# Substitutions in an antibody Fv directed at a Corynebacterium HMA domain

The target, an HMA domain-containing protein from Corynebacterium, posed a mixed chemical problem. Its helices and loops presented glutamates beside a tryptophan and aliphatic side chains, so a binder had to accommodate both negative charge and nonpolar surface. All structures and outcomes described here were computational predictions, not laboratory measurements.

Target sequence: MQKTYTLHGTLNDFSRENLITQVSELPGMQGAELAQSEKASNEWTLEVTGELISDEWIEGTVESAGLVVNEDD

Starting Fv: VH: QVQLVESGGGLIQPGGSLRLSCAASGFTISDYWMSWVRQAPGKGLEWVSVILWRGSIYYADSVKGRFTISRDNSKNTLYLQMNSLRAEDTAVYYCARLGGPGDDADYWGQGTLVTVSS VL: QSALTQPPSASGSPGQSVTISCTGTSSDVGRLRLVSWYQQHPGKAPKLMIYEVSKRASGVPDRFSGSKSGNTASLTVSGLQAEDEADYYCSSLVFPNFSVVFGGGTKLTVL

Numbering is sequential along each chain. Antibody residues are marked VH or VL, and unmarked residues belong to the target. Each mutant was built on and compared with the working design, the best obtained up to that point.

## VH proline 101 to arginine and VL phenylalanine 95 to leucine

This mutant was predicted to weaken binding and was discarded. VH Pro101 in CDR-H3 had rested against Pro27, Ser54 and Trp57, and VL Phe95 in CDR-L3 against Gly60 and Thr61. The mutant could not be placed reliably, but a charge beside nonpolar rings or a smaller hydrophobic side chain could have been responsible.

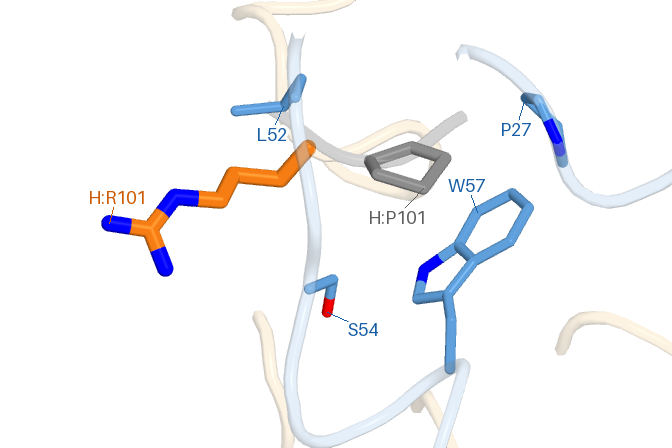
VH proline 101 to arginine near Pro27, Ser54 and Trp57, with the old side chain gray, the new one orange and target residues blue. Each close-up shows one of several predicted models, with close polar atoms joined by dashes; some don't hold up in repeat predictions, and the text doesn't count them.

## VH arginine 54 to histidine and proline 101 to threonine

The pair was predicted to be deleterious and was dropped. VH Arg54 in CDR-H2 had hydrogen-bonded to the backbone of Ser24 and Met29. Histidine has less reach, and threonine is more polar than proline, but without a dependable model neither explanation could be checked.

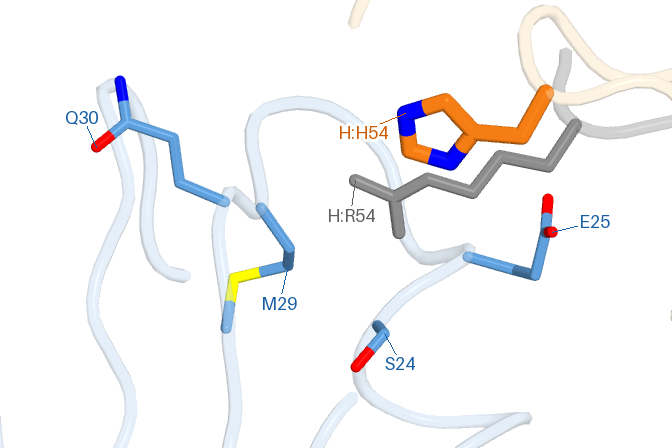
VH arginine 54 to histidine beside Ser24, Glu25 and Met29.

## VH arginine 54 to tryptophan and glycine 100 to valine; VL arginines 31 and 33 to tyrosine

These substitutions were expected to hurt and were not kept. No binding geometry was resolved. VL Arg33 in CDR-L1 had formed salt bridges with Glu56, Glu59 and Glu63, whereas VL Arg31 and VH Gly100 only grazed the target. Removing so much positive charge opposite an acidic surface was a plausible cause.

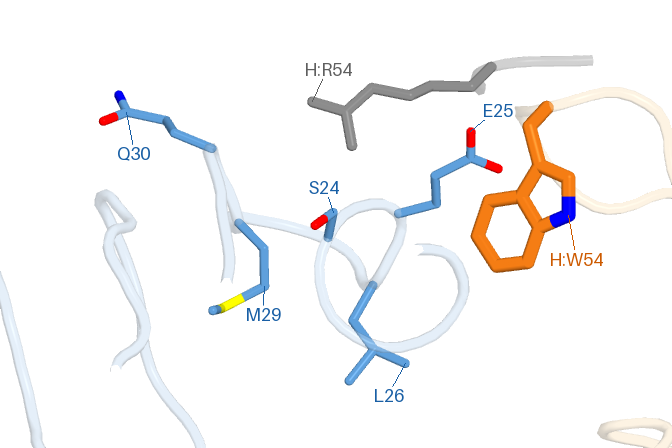
VH arginine 54 to tryptophan beside Ser24, Glu25 and Met29.

## VH glycine 99 to tyrosine and VL arginine 31 to lysine

The modelled interaction got stronger, and this mutant became the working design. VH Tyr99 packed against Trp57, which glycine had hardly reached, and VL Lys31 turned a marginal contact with Glu63 into a salt bridge. VH Trp53 and VH Ser56 gained backbone hydrogen bonds to Glu25, while VH Pro101 lost its packing on Ser54 and Trp57. Either substitution could have supplied the benefit.

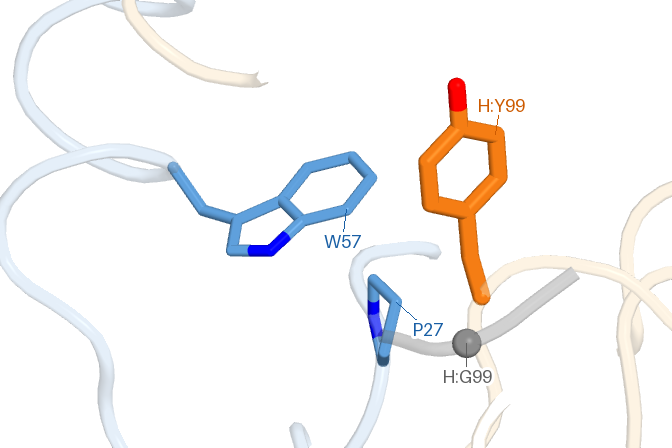
VH glycine 99 to tyrosine beside Pro27 and Trp57.

## VH serine 56 to arginine and VL leucine 34 to phenylalanine

This combination was predicted to destabilize the complex and was set aside. VH Ser56 had hydrogen-bonded to Glu25, and VL Leu34 had lain against Trp57. Larger side chains may have crowded these sites, although the mutant's placement was too uncertain to tell.

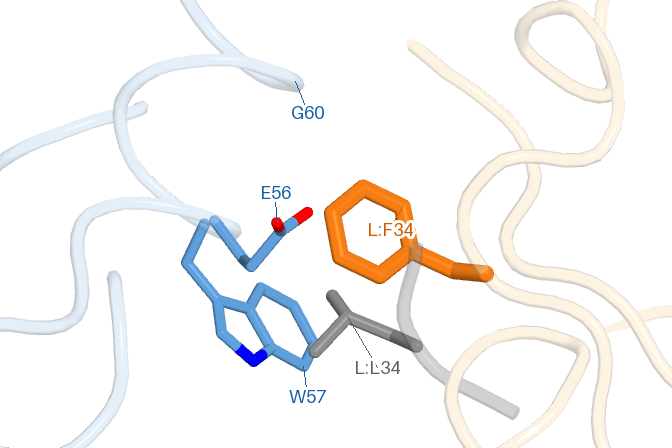
VL leucine 34 to phenylalanine near Glu56, Trp57 and Gly60.

## VL proline 96 to serine and valine 100 to threonine

The pair was predicted to be beneficial and was carried forward. VL Ser96 only brushed Gln22 and Ser64, giving up proline's backbone hydrogen bond to the former and packing on the latter. VL position 100 made no steady contact before or after. VL Phe95 gained packing on Trp57, perhaps through an adjustment of CDR-L3, but the substituted residues' own contacts did not explain the result.

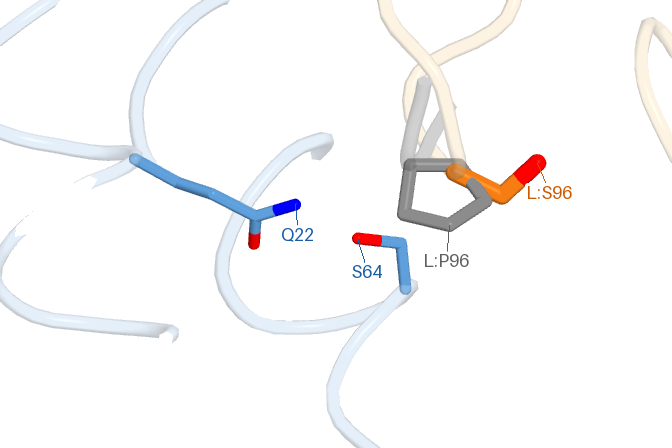
VL proline 96 to serine beside Gln22 and Ser64.

## VH arginine 54 to lysine; VL arginine 33 to tyrosine, leucine 34 to proline and leucine 93 to arginine

Binding was predicted to weaken sharply, and the mutant was rejected. It yielded no trustworthy arrangement on the target. The substitutions removed the arginine that bridged the glutamate cluster, both VL leucines that lay against Trp57, and the guanidinium group near the Ser24 backbone, so no single cause could be assigned.

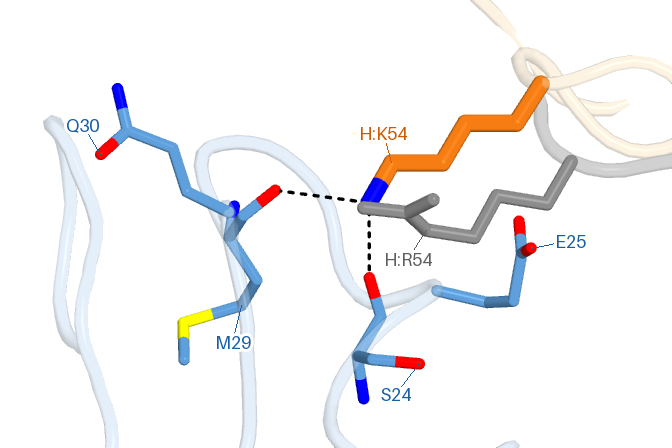
VH arginine 54 to lysine near Ser24, Glu25 and Gln30.

## VH arginine 54 to tyrosine and glycine 55 to leucine; VL leucine 34 to isoleucine and phenylalanine 98 to leucine

The modelled interaction became much weaker, so the working design stood. VH Tyr54 stayed against Glu25 but lacked arginine's hydrogen bond to the Ser24 backbone, and VL Leu98 lost the aromatic ring's packing on Gln22 and Leu26. These losses probably mattered more than the other changes, since VH position 55 remained peripheral and VL Ile34 kept Trp57 while adding Glu56.

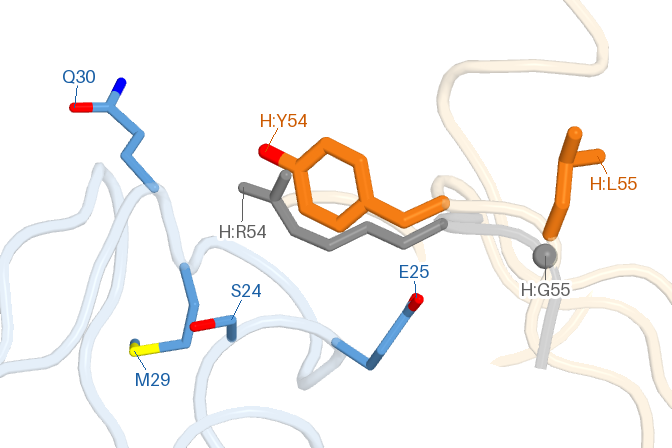
VH arginine 54 to tyrosine and glycine 55 to leucine near Ser24, Glu25 and Met29.

## VH leucine 52 to asparagine and VL leucine 93 to phenylalanine

This mutant was predicted to be strongly deleterious and was discarded. VH Asn52 scarcely met Glu25, where leucine had packed, and VL Phe93 lost steady contact with Trp57 despite its greater size. VH Trp33 also came away from Leu26 and Trp57. New contacts from VH Tyr58 and VH Pro101 apparently did not compensate for the disturbed packing.

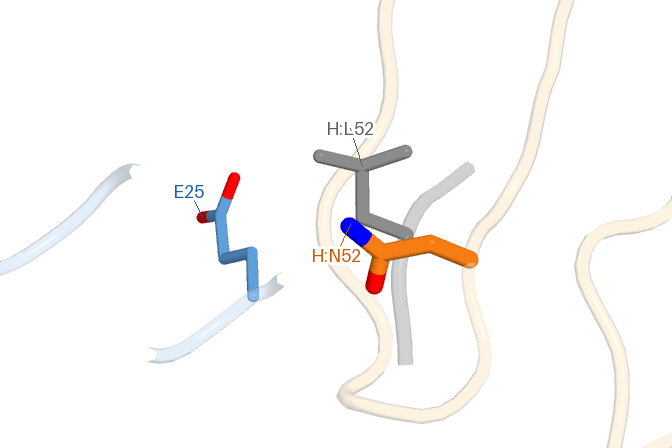
VH leucine 52 to asparagine beside Glu25.

## VH arginine 54 to serine and serine 56 to arginine; VL lysine 31 to arginine and arginine 33 to asparagine

These changes were expected to hurt considerably and were not retained. VH Arg56 formed a salt bridge with Glu25, and VL Arg31 paired with Glu59 and Glu63. However, VL Asn33 offered only a hydrogen bond to Glu63, leaving Glu56 without its arginine partner. VH Ser54 bonded to Glu25, but both it and VH Trp53 lacked the former bonds to the Ser24 backbone. The placement of charge thus seemed to matter as well as its presence.

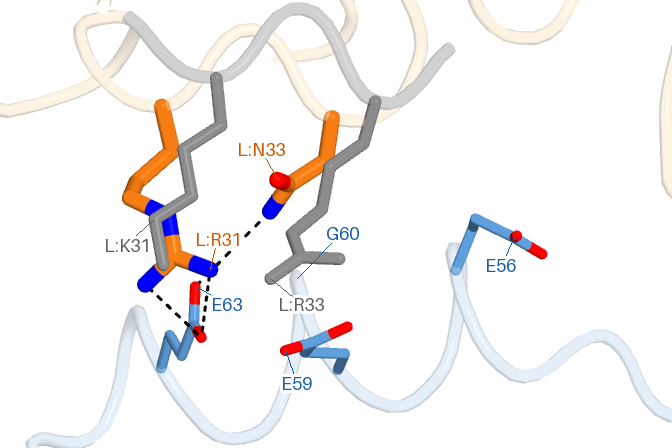
VL arginine 33 to asparagine and lysine 31 to arginine facing Glu56, Glu59 and Glu63.

## VH tyrosine 58 to serine, leucine 98 to isoleucine, proline 101 to leucine and alanine 105 to lysine

The set was predicted to stabilize the complex and became the working design. VH Leu101 packed against Pro27 and Leu52, where proline no longer held a steady contact, and VL Ser96 gained a backbone hydrogen bond to Gln22. The other substituted residues made no persistent target contacts. Filling a nonpolar patch was the simplest explanation, although the leucine was not tested alone.

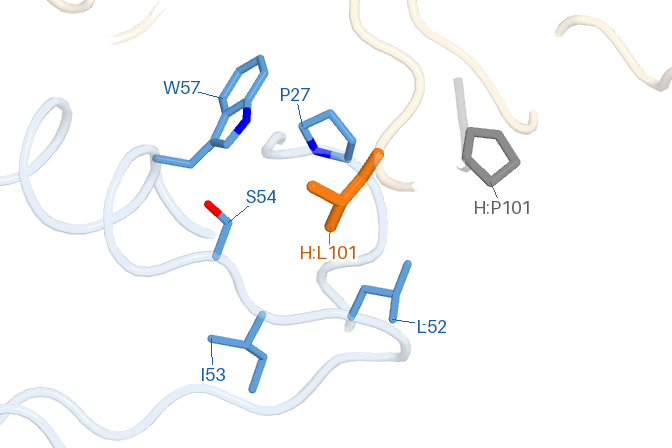
VH proline 101 to leucine near Pro27, Leu52 and Trp57.

## VH arginine 54 to asparagine and VL phenylalanine 98 to tyrosine

This pair was predicted to weaken binding and was dropped. VL Tyr98 preserved the ring's packing and added hydrogen bonds to Thr61 and the Gln22 backbone. VH Asn54 bonded to Glu25 but lost arginine's bonds to the Ser24 and Gln30 backbone, while VH Trp53 and VH Ser56 loosened their hold on Glu25. The asparagine therefore appeared the likelier liability.

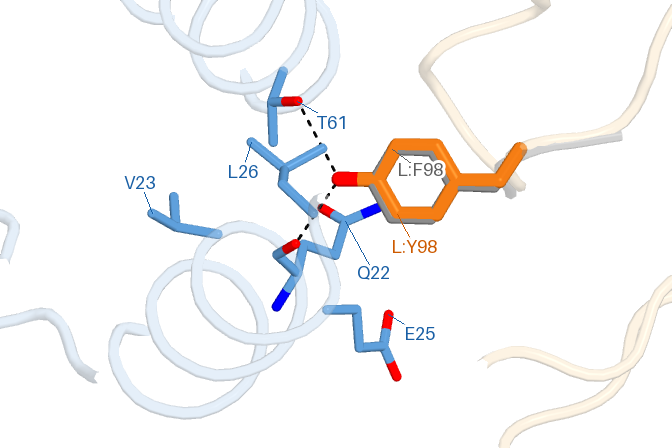
VL phenylalanine 98 to tyrosine among Gln22, Leu26 and Thr61.

## VL glutamate 52 to isoleucine and phenylalanine 98 to isoleucine

A large destabilization of the complex was predicted, and the mutant was rejected. VL Ile52 in CDR-L2 gained packing on Glu56, but VL Ile98, like leucine earlier, failed to hold Gln22 and Leu26. VH Leu101 also lost contact with Leu52. The pattern suggested that VL position 98 needed the reach of an aromatic ring.

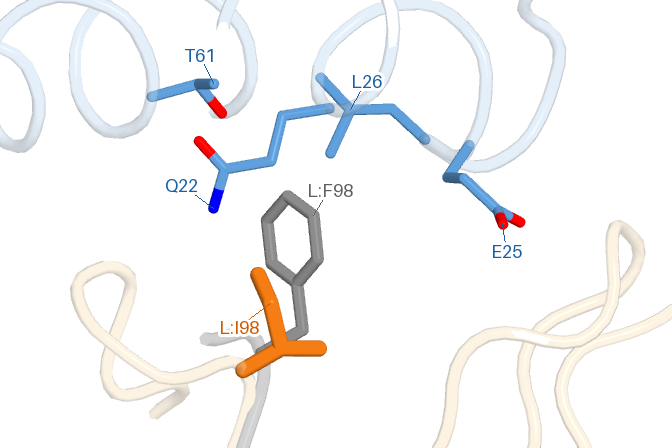
VL phenylalanine 98 to isoleucine near Gln22, Leu26 and Thr61.

## VL glutamate 52 to aspartate and serine 96 to threonine

These conservative substitutions were predicted to be neutral, and the working design was unchanged. VL Asp52 gave up only a glancing contact with Trp57. VL Thr96 retained the hydrogen bond to Gln22, as was reasonable for a bond made through the backbone.

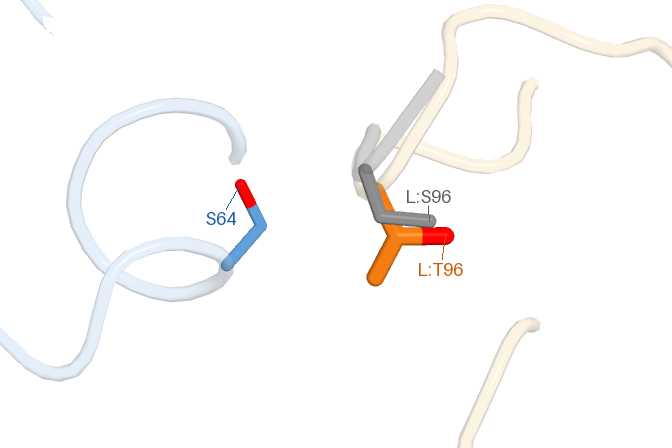
VL serine 96 to threonine beside Ser64.

## VL leucine 93 to serine and phenylalanine 95 to valine

The modelled interaction was far weaker, and the mutant was not kept. Both smaller residues still touched Trp57, but VL Val95 no longer reached Thr61. VH Leu101 lost its packing on Pro27 and Leu52, despite gains elsewhere. Reduced nonpolar bulk in CDR-L3 may have shifted the whole Fv.

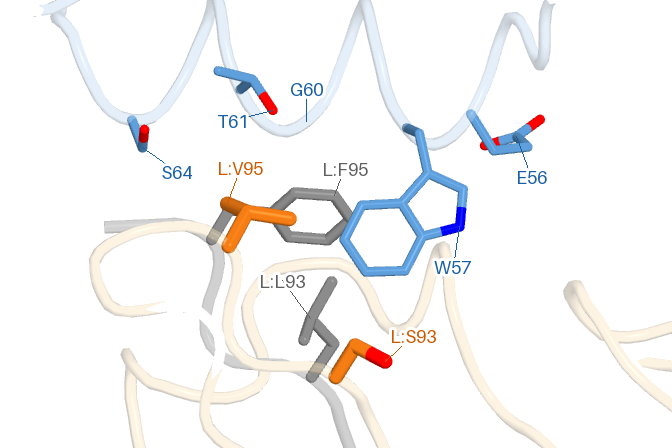
VL leucine 93 to serine and phenylalanine 95 to valine near Trp57, Gly60 and Thr61.

## The final design and the preferences of the target

The best design carried VH Ser58, Ile98, Tyr99, Leu101 and Lys105, with VL Lys31, Ser96 and Thr100. It was predicted to bind much more strongly than the starting Fv, with moderate confidence in the modelled interface.

Final Fv: VH: QVQLVESGGGLIQPGGSLRLSCAASGFTISDYWMSWVRQAPGKGLEWVSVILWRGSISYADSVKGRFTISRDNSKNTLYLQMNSLRAEDTAVYYCARIYGLGDDKDYWGQGTLVTVSS VL: QSALTQPPSASGSPGQSVTISCTGTSSDVGKLRLVSWYQQHPGKAPKLMIYEVSKRASGVPDRFSGSKSGNTASLTVSGLQAEDEADYYCSSLVFSNFSTVFGGGTKLTVL

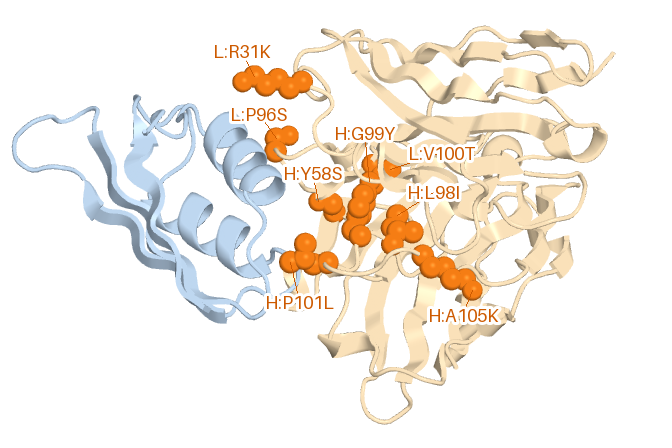
The final complex, with the target pale blue, the binder pale orange and side chains that differ from the start as orange spheres.

The predictions favored nonpolar and aromatic side chains around Trp57, supplied by VH Trp33 and Tyr99 and by VL Leu34, Leu93 and Phe95. They also favored leucine at VH 101 against Pro27 and Leu52, and an aromatic ring at VL 98 against Gln22 and Leu26. The cluster of Glu56, Glu59 and Glu63 was best served by long cationic side chains, VL Arg33 and Lys31. Around Glu25, the preferred arrangement combined packing from VH Leu52 with hydrogen bonds from VH Trp53, Arg54 and Ser56, several to the target backbone.

Because substitutions always came in groups, individual assignments remained inferences. Within that limit, the predictions argued against replacing VH Arg54 or VL Arg33, placing arginine at VH 56, shrinking VL Phe95 or Phe98, and exchanging the leucines that met Trp57.